User: The target is the sigma 54 modulation protein / S30EA ribosomal protein from Rubellimicrobium, possibly just one domain: MFMQIQINSGDNVTLDASTALHIEEQIRGILARFEDSLTRIEIHLSDDSAARSTDSDIRCAIEARPAGLDPLGVTHLAGDPLEAALGAGRKMARQLDSVLGRRSETKGGDSIRGGGA
The starting minibinder is: SRRLEENRALRREIAEKGRREGEKEAAEKYKGEEREVFLEAMRDLSSSFESLFKDLDEAERKGGISSERSRRLARRAVEIAFQQARQKVERRRQ

Modelled complex:
């Protein structure tokens, strides 16, 4: 099996099936260039706002284990599950670029280019 | 078309098989409150399948996905429902 994606949701996060599939497809796209280095991606969604307020604070944590390396983790907060997952996915891509770019000595591919655009 | 109707029926069968397997897992693995938690979670997730399958049907009609990919996505949705229902039971156990 290649890259497997598992979505775990906390007690206060309800994902409909369409949203869960969309998240999985988007994360697979964001991390596609790292597929040879990844076997499993775990996505954890939680709704911290349900404990404190009705304003949405969805937290997405992504864990990855690149082949032969220590696990990597990122988190992102957003107003809904899809945006939280997309932000976390982009952060994970940046971390993977750094870790694997160091191995390949390539630095040009992991950040926003042209002075931050 | 006849191909789209057949695939619609296959997706529906995937969902029904998932429901039957969920009831079997509930009866075999859980008791009391845990069984009710699992079954409630499965019902909540399966209620969203109508909306998902409508979206898959429309994407297939527009040529945006193949019949095979549409069925694979339906199966994945059922797998996700089981994963989430099991997680809800595990959280109750502490």
């Amino acid at each position: 099996m290649f890259m497997q994606i598992q979505i775990n949701s906390g007690d206060n996060v309800t994902l409909d099936a369409s949203t869960a599939l969309h998240i999985e497809e988007q994360i697979r796209g964001i991390l596609a260039r790292f597929e040879d280095s990844l076997t499993r991606i775990e996505i954890h969604l939680s709704d911290d706002s349900a404990a404190r307020s009705t304003d949405s604070d969805i937290r997405c944590a992504i864990e990855a284990r690149p082949a032969g390396l220590d696990p990597l983790g990122v988190t992102h907060l957003a107003g809904d599950p899809l945006e939280a997952a997309l932000g976390a996915g982009r952060k994970m891509a940046r971390q993977l670029d750094s870790v694997l770019g160091r191995r390949s000595e390539t630095k040009g591919g992991d950040s926003i280019r042209g002075g931050g655009a | 078309s006849r191909r789209l109707e057949e695939n619609r029926a296959l997706r529906r069968e995937i969902a029904e098989k998932g429901r039957r397997e969920g009831e079997k897992e509930a009866a075999e693995k859980y008791k009391g409150e845990e069984r009710e938690v699992f079954l409630e979670a499965m019902r909540d997730l399966s209620s969203s399948f109508e909306s998902l399958f409508k979206d898959l049907d429309e994407a297939e009609r527009k040529g945006g996905i193949s019949s095979e990919r549409s069925r694979r996505l339906a199966r994945r949705a059922v797998e996700i429902a089981f994963q989430q229902a099991r997680q809800k039971v595990e959280r109750r156990r502490q």
Where do they meet?

Expert: On the target's helical stretch from Ala17 to Glu25 and the strand and loop before it. The binder's helices 2 and 3 surround target Ala17, Ser18, Ala20 and Leu21, with polar contacts at the edges. All structures and outcomes here are computed, with predicted binding judged by a model's interface score rather than measured.

User: The first round makes R43G and A77L in the binder. What happens?

Expert: Arg43 in helix 2 has no lasting target contact, and Ala77 in helix 3 only grazes target Ala17 and Leu21. The pair scores above the start and becomes the reference, the best design so far, on which new mutations are made. Leu77 nestles against target Ala17, Ser18 and Leu21, probably filling space alanine leaves open, though Gly43, which makes no contact, may contribute. The pose shifts: binder Leu73 gains target Glu25, Ile80 gains Ala17, and Gln84 hydrogen-bonds to the Leu15 backbone, while binder Ser48 and Phe49 lose their original contacts.

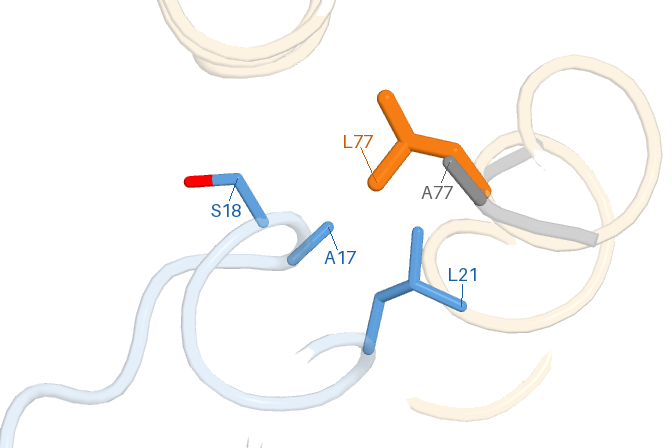
A77L by target Ala17, Ser18 and Leu21, with the old binder laid onto the new pose, the old side chain gray, the new one orange and the target's residues blue. Each close-up shows one of several predicted models, with close polar atoms joined by dashes; the text goes by what most predictions agree on, which may be fewer bonds.

User: What about R69Y with L77R?

Expert: Arg69 in helix 3 has no persistent partner, while Leu77 covers target Ala17, Ser18 and Leu21. The modelled interface deteriorates sharply, and the binder cannot be placed reliably. A charge on that largely nonpolar patch is the likely problem, though Tyr69 may share the blame.

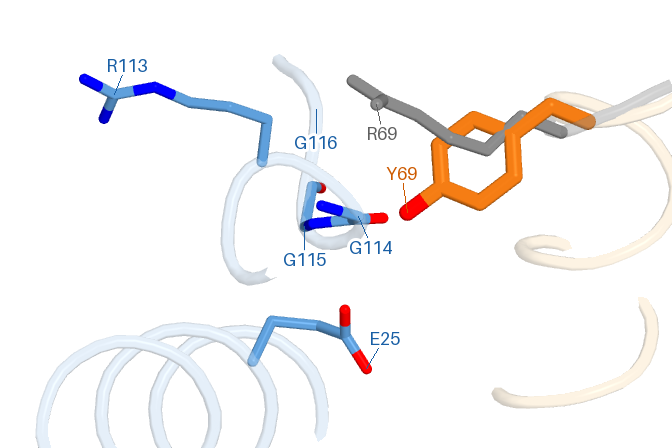
R69Y overlaid on the reference pose, near target Glu25 and Arg113.

User: And L73R with R76V?

Expert: In helix 3, Leu73 rests against target Leu21 and Glu25, and Arg76 lies along Leu21 and forms a salt bridge with Glu24. The variant ranks far worse, with no trustworthy pose. Valine cannot keep that bridge, and arginine puts charge beside Leu21, so either could be responsible.

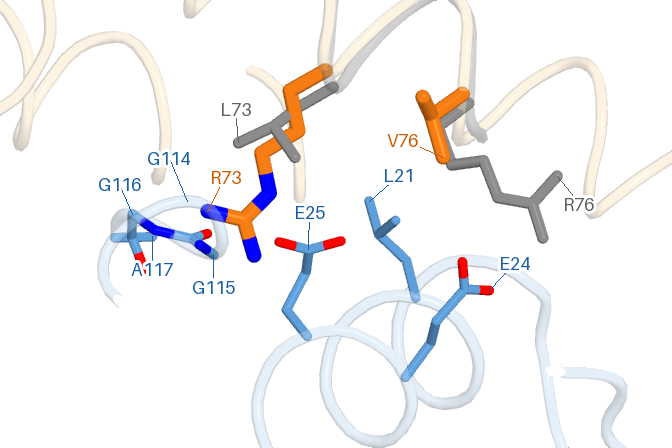
L73R and R76V overlaid on the reference pose, near target Leu21, Glu24 and Glu25.

User: How do L73Y and R91K fare?

Expert: Leu73 meets target Leu21 and Glu25. Arg91, farther along helix 3, hydrogen-bonds to the target's Ser9 backbone and pairs with Asp11. The predicted effect is strongly negative, leaving the binder's position uncertain. Tyrosine may be too bulky, or lysine, though still positive, may fail to span both partners as arginine's branched tip does.

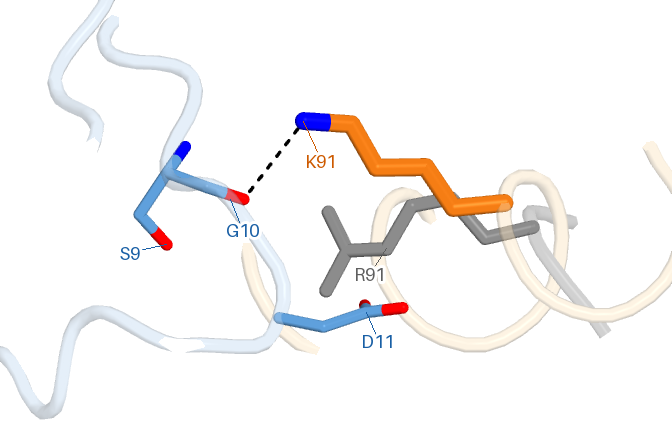
R91K near target Ser9, Gly10 and Asp11.

User: What do S48I and R72Q do?

Expert: Ser48 in helix 2 sits against target Ser18, and Arg72 in helix 3 holds no regular contact. This design is inferior by the score. Ile48 still meets Ser18 and Gln72 finds no partner, so the contacts do not explain the drop.

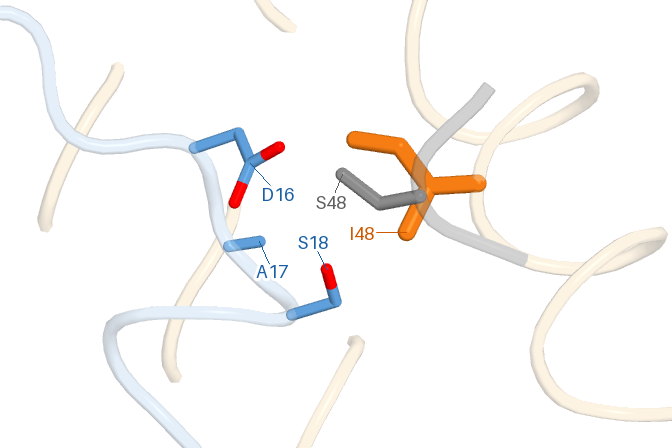
S48I near target Asp16, Ala17 and Ser18.

User: Suppose S48A comes with F53L?

Expert: Ser48 adjoins target Ser18, while Phe53 in helix 2 does not engage the target. The pair scores far below the reference and yields no dependable pose. Losing serine's hydroxyl might matter, but so might altered packing within the binder.

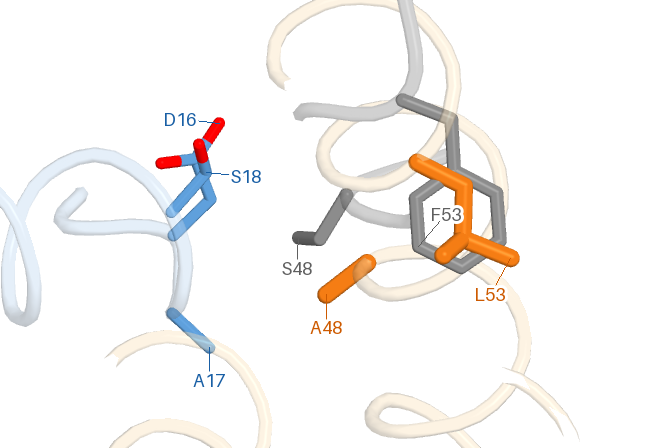
S48A and F53L, with target Asp16, Ala17 and Ser18.

User: And S48P with R69S?

Expert: Again Ser48 borders target Ser18, and Arg69 has no fixed partner. The variant ranks worse, and its placement is unresolved. Proline can disrupt a helix, but with isoleucine and alanine also in losing pairs, a preference for a small polar residue at 48 is the broader, tentative reading.

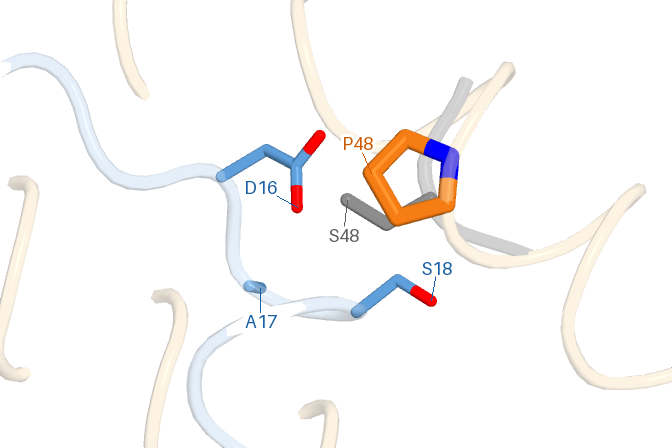
S48P near target Asp16, Ala17 and Ser18.

User: What comes of R76E and A81L?

Expert: Arg76 contacts target Leu21 and Glu24, and Ala81 in helix 3 brushes Ala17. The modelled interface deteriorates greatly, with no credible docking. Glu76 would face Glu24 with a like charge, and Leu81 could add crowding.

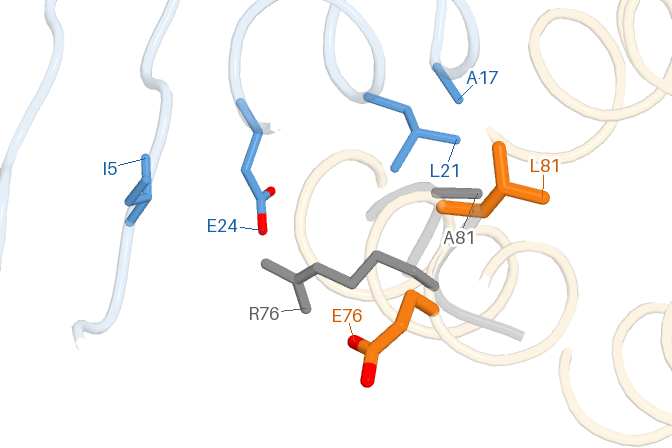
R76E and A81L overlaid on the reference pose, near target Ile5, Ala17, Leu21 and Glu24.

User: What if R76E comes with I65M?

Expert: Ile65 is a loop residue without sustained target contact, while Arg76 bridges to target Glu24. The result is far inferior by the score, again without a reliable pose. The charge reversal shared with the previous round is the likeliest cause.

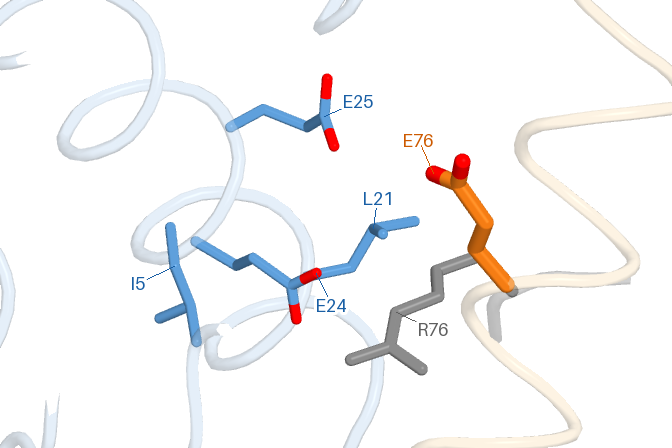
R76E overlaid on the reference pose, near target Ile5, Leu21, Glu24 and Glu25.

User: How about R72M and R76Q?

Expert: Arg72 has no consistent partner, whereas Arg76 meets target Leu21 and Glu24. The predicted effect is large and negative, and no clear pose emerges. Valine, glutamate and neutral glutamine all accompany steep drops, suggesting that 76 needs arginine's reach and positive charge.

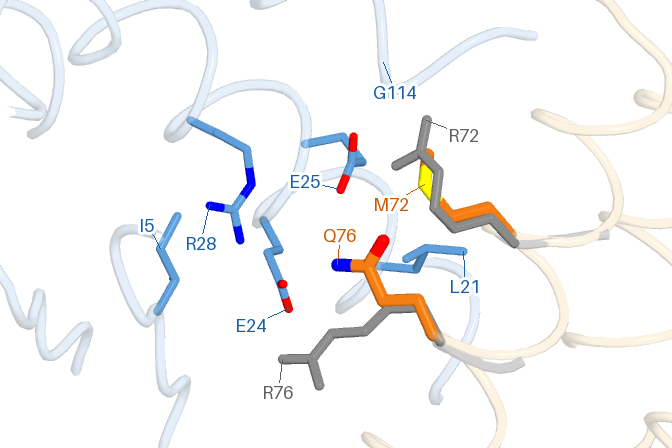
R76Q and R72M overlaid on the reference pose, near target Leu21, Glu24, Glu25 and Arg28.

User: What about L73F with R91I?

Expert: Leu73 leans on target Leu21 and Glu25, and Arg91 links to Ser9 and Asp11. This scores well below the reference, with the binding arrangement in doubt. Isoleucine cannot make arginine's polar bonds, and an aromatic ring may fit poorly at 73. The two effects cannot be separated.

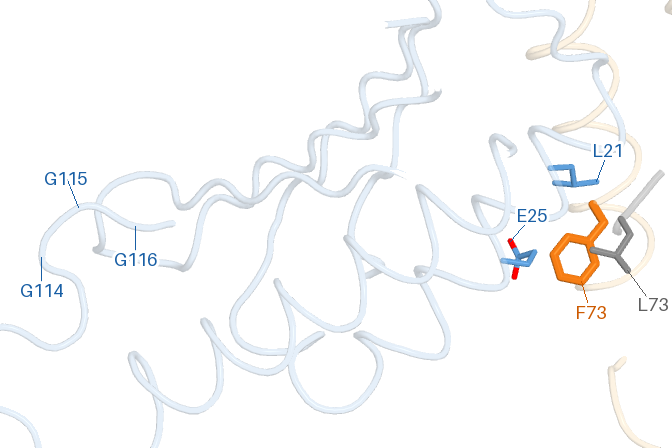
L73F near target Leu21 and Glu25.

User: And I65Y with L73V?

Expert: Ile65 makes no stable target contact, and Leu73 touches target Leu21 and Glu25. The design ranks much worse and lacks a convincing pose. With both larger and smaller replacements in losing pairs, leucine's particular shape may matter, although Tyr65 could also disturb the loop.

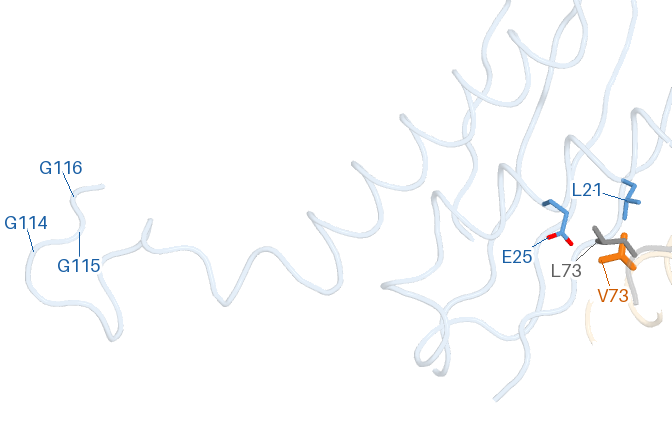
L73V near target Leu21 and Glu25.

User: What happens with S51K and E60L?

Expert: Both are in helix 2, where Ser51 skims target Ser18 and Glu60 has no lasting contact. The modelled interface improves, making this the reference. Lys51 forms a salt bridge with target Asp16, plausibly because it has the length and charge serine lacks. Leu60 gains no contact, but an indirect contribution remains possible.

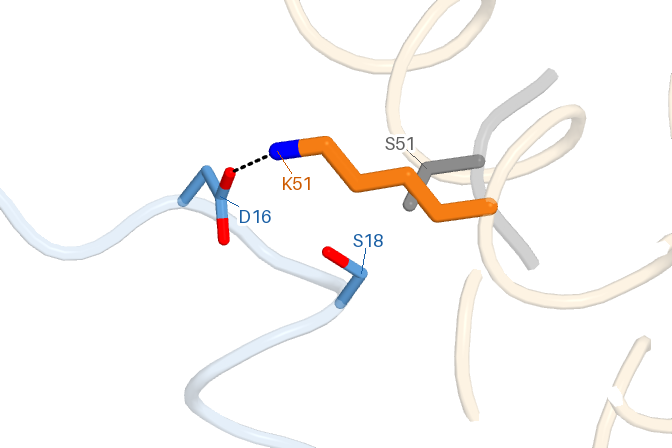
S51K near target Asp16 and Ser18.

User: How do S46E and F53S fare?

Expert: Neither Ser46 nor Phe53, both in helix 2, engages the target. The pair is superior by the score and is carried forward. The new residues make no regular contact either, so the gain is unexplained. It does show that phenylalanine is dispensable at 53 in this design.

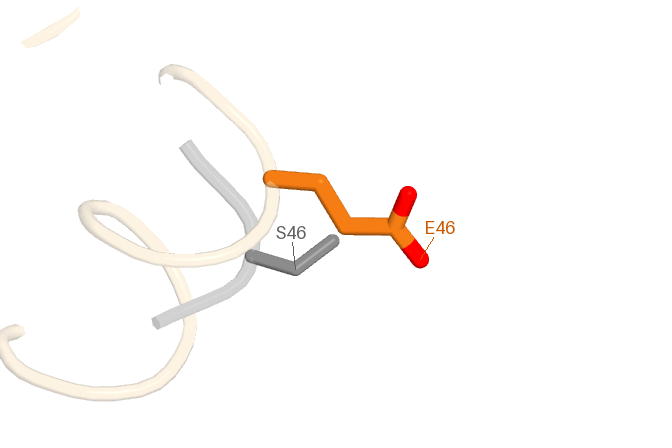
S46E, with no target residue close enough to be drawn.

User: What about R72F with L73R?

Expert: Arg72 remains without a partner, and Leu73 lies against target Leu21 and Glu25. The variant scores below the reference. Phe72 adds no contact. Arg73 forms a salt bridge with Glu25 but gives up Leu21, and binder Arg69 loses a bridge to Glu25 that it has acquired in the reference. Apparently one bridge replaces another at the cost of nonpolar packing.

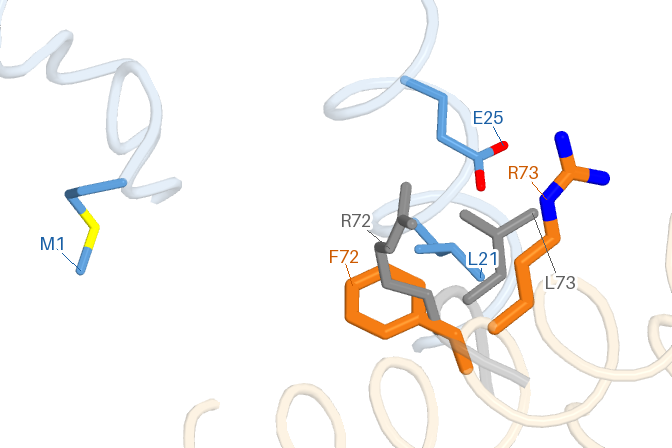
L73R and R72F, with target Met1, Leu21 and Glu25.

User: And L52A with A81S?

Expert: Leu52 in helix 2 presses against target Leu21, and Ala81 lightly meets Ala17. The predicted effect is negative. Ala52 only grazes Ser18, while Ser81 keeps the faint Ala17 contact, so lost cover over Leu21 is the more likely cause.

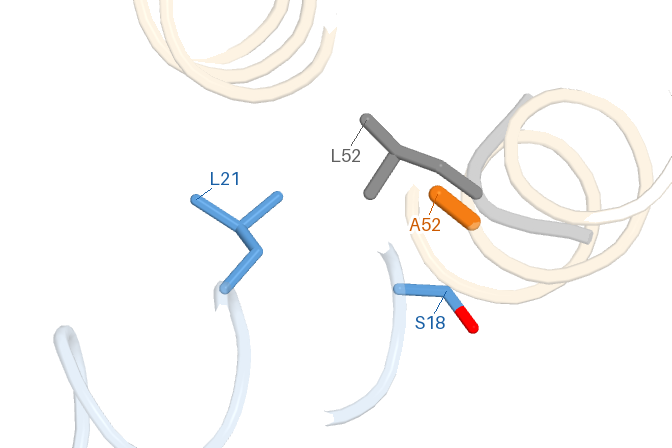
L52A near target Ser18 and Leu21.

User: What do D44Q and Q84L do?

Expert: Asp44 in helix 2 has no persistent contact, and Gln84 in helix 3 hydrogen-bonds to the target's Leu15 backbone. The pair ranks better and becomes the reference. Gln44 finds no partner. Leu84 trades the bond for light contacts with target Ile7, Ser9, Leu15, Asp16, Ala17 and Ala20, and binder Gln87 gains a hydrogen bond to the Ser9 backbone. Leucine may suit this partly nonpolar surface, though its effect is not isolated.

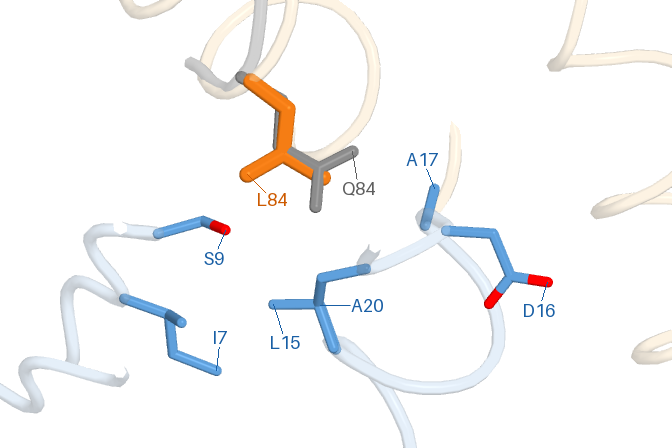
Q84L near target Ile7, Ser9, Leu15, Asp16, Ala17 and Ala20.

User: Which design is best overall?

Expert: That one, carrying R43G, D44Q, S46E, S51K, F53S, E60L, A77L and Q84L. It ranks far better than the start, and its interface is confidently predicted.
Its sequence is: SRRLEENRALRREIAEKGRREGEKEAAEKYKGEEREVFLEAMGQLESSFEKLSKDLDEALRKGGISSERSRRLARRLVEIAFQLARQKVERRRQ

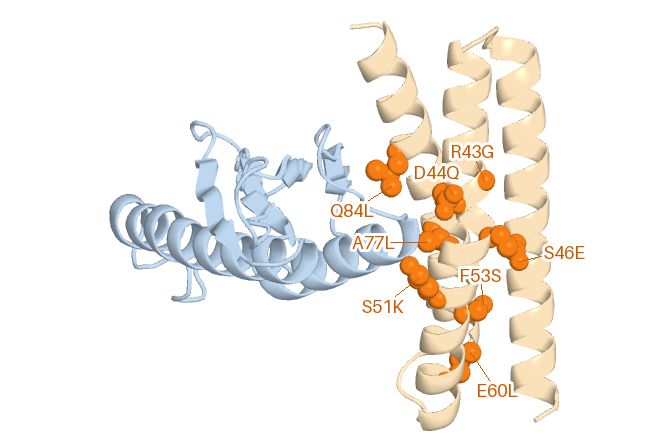
The whole final complex, with the target pale blue, the binder pale orange and side chains that differ from the start as orange spheres.

User: So what does this target want from a binder?

Expert: The predictions favor an aliphatic center: binder Leu52, Leu73, Leu77 and Ile80 around target Leu21, with the latter two also covering Ala17 and Leu84 lightly touching nearby. Binder Ser48 supplies a small polar side chain that hydrogen-bonds to the Ala17 backbone.

Around that center they favor long positive side chains facing the target's acids: Lys51 to Asp16, Arg69 to Glu25, Arg76 to Glu24 and Arg91 to Asp11. Hydrogen bonds secure the target's strand, from binder Arg76 to the Ile5 backbone, Gln87 to Asn8 and the Ile7 and Ser9 backbones, and Arg91 to the Ser9 backbone.

Since mutations come in pairs, individual roles are inferences. Still, the predictions argue against charge at 73 or 77, aromatic rings at 73, shrinking 52 or 73, and replacing Ser48, Arg76 or Arg91.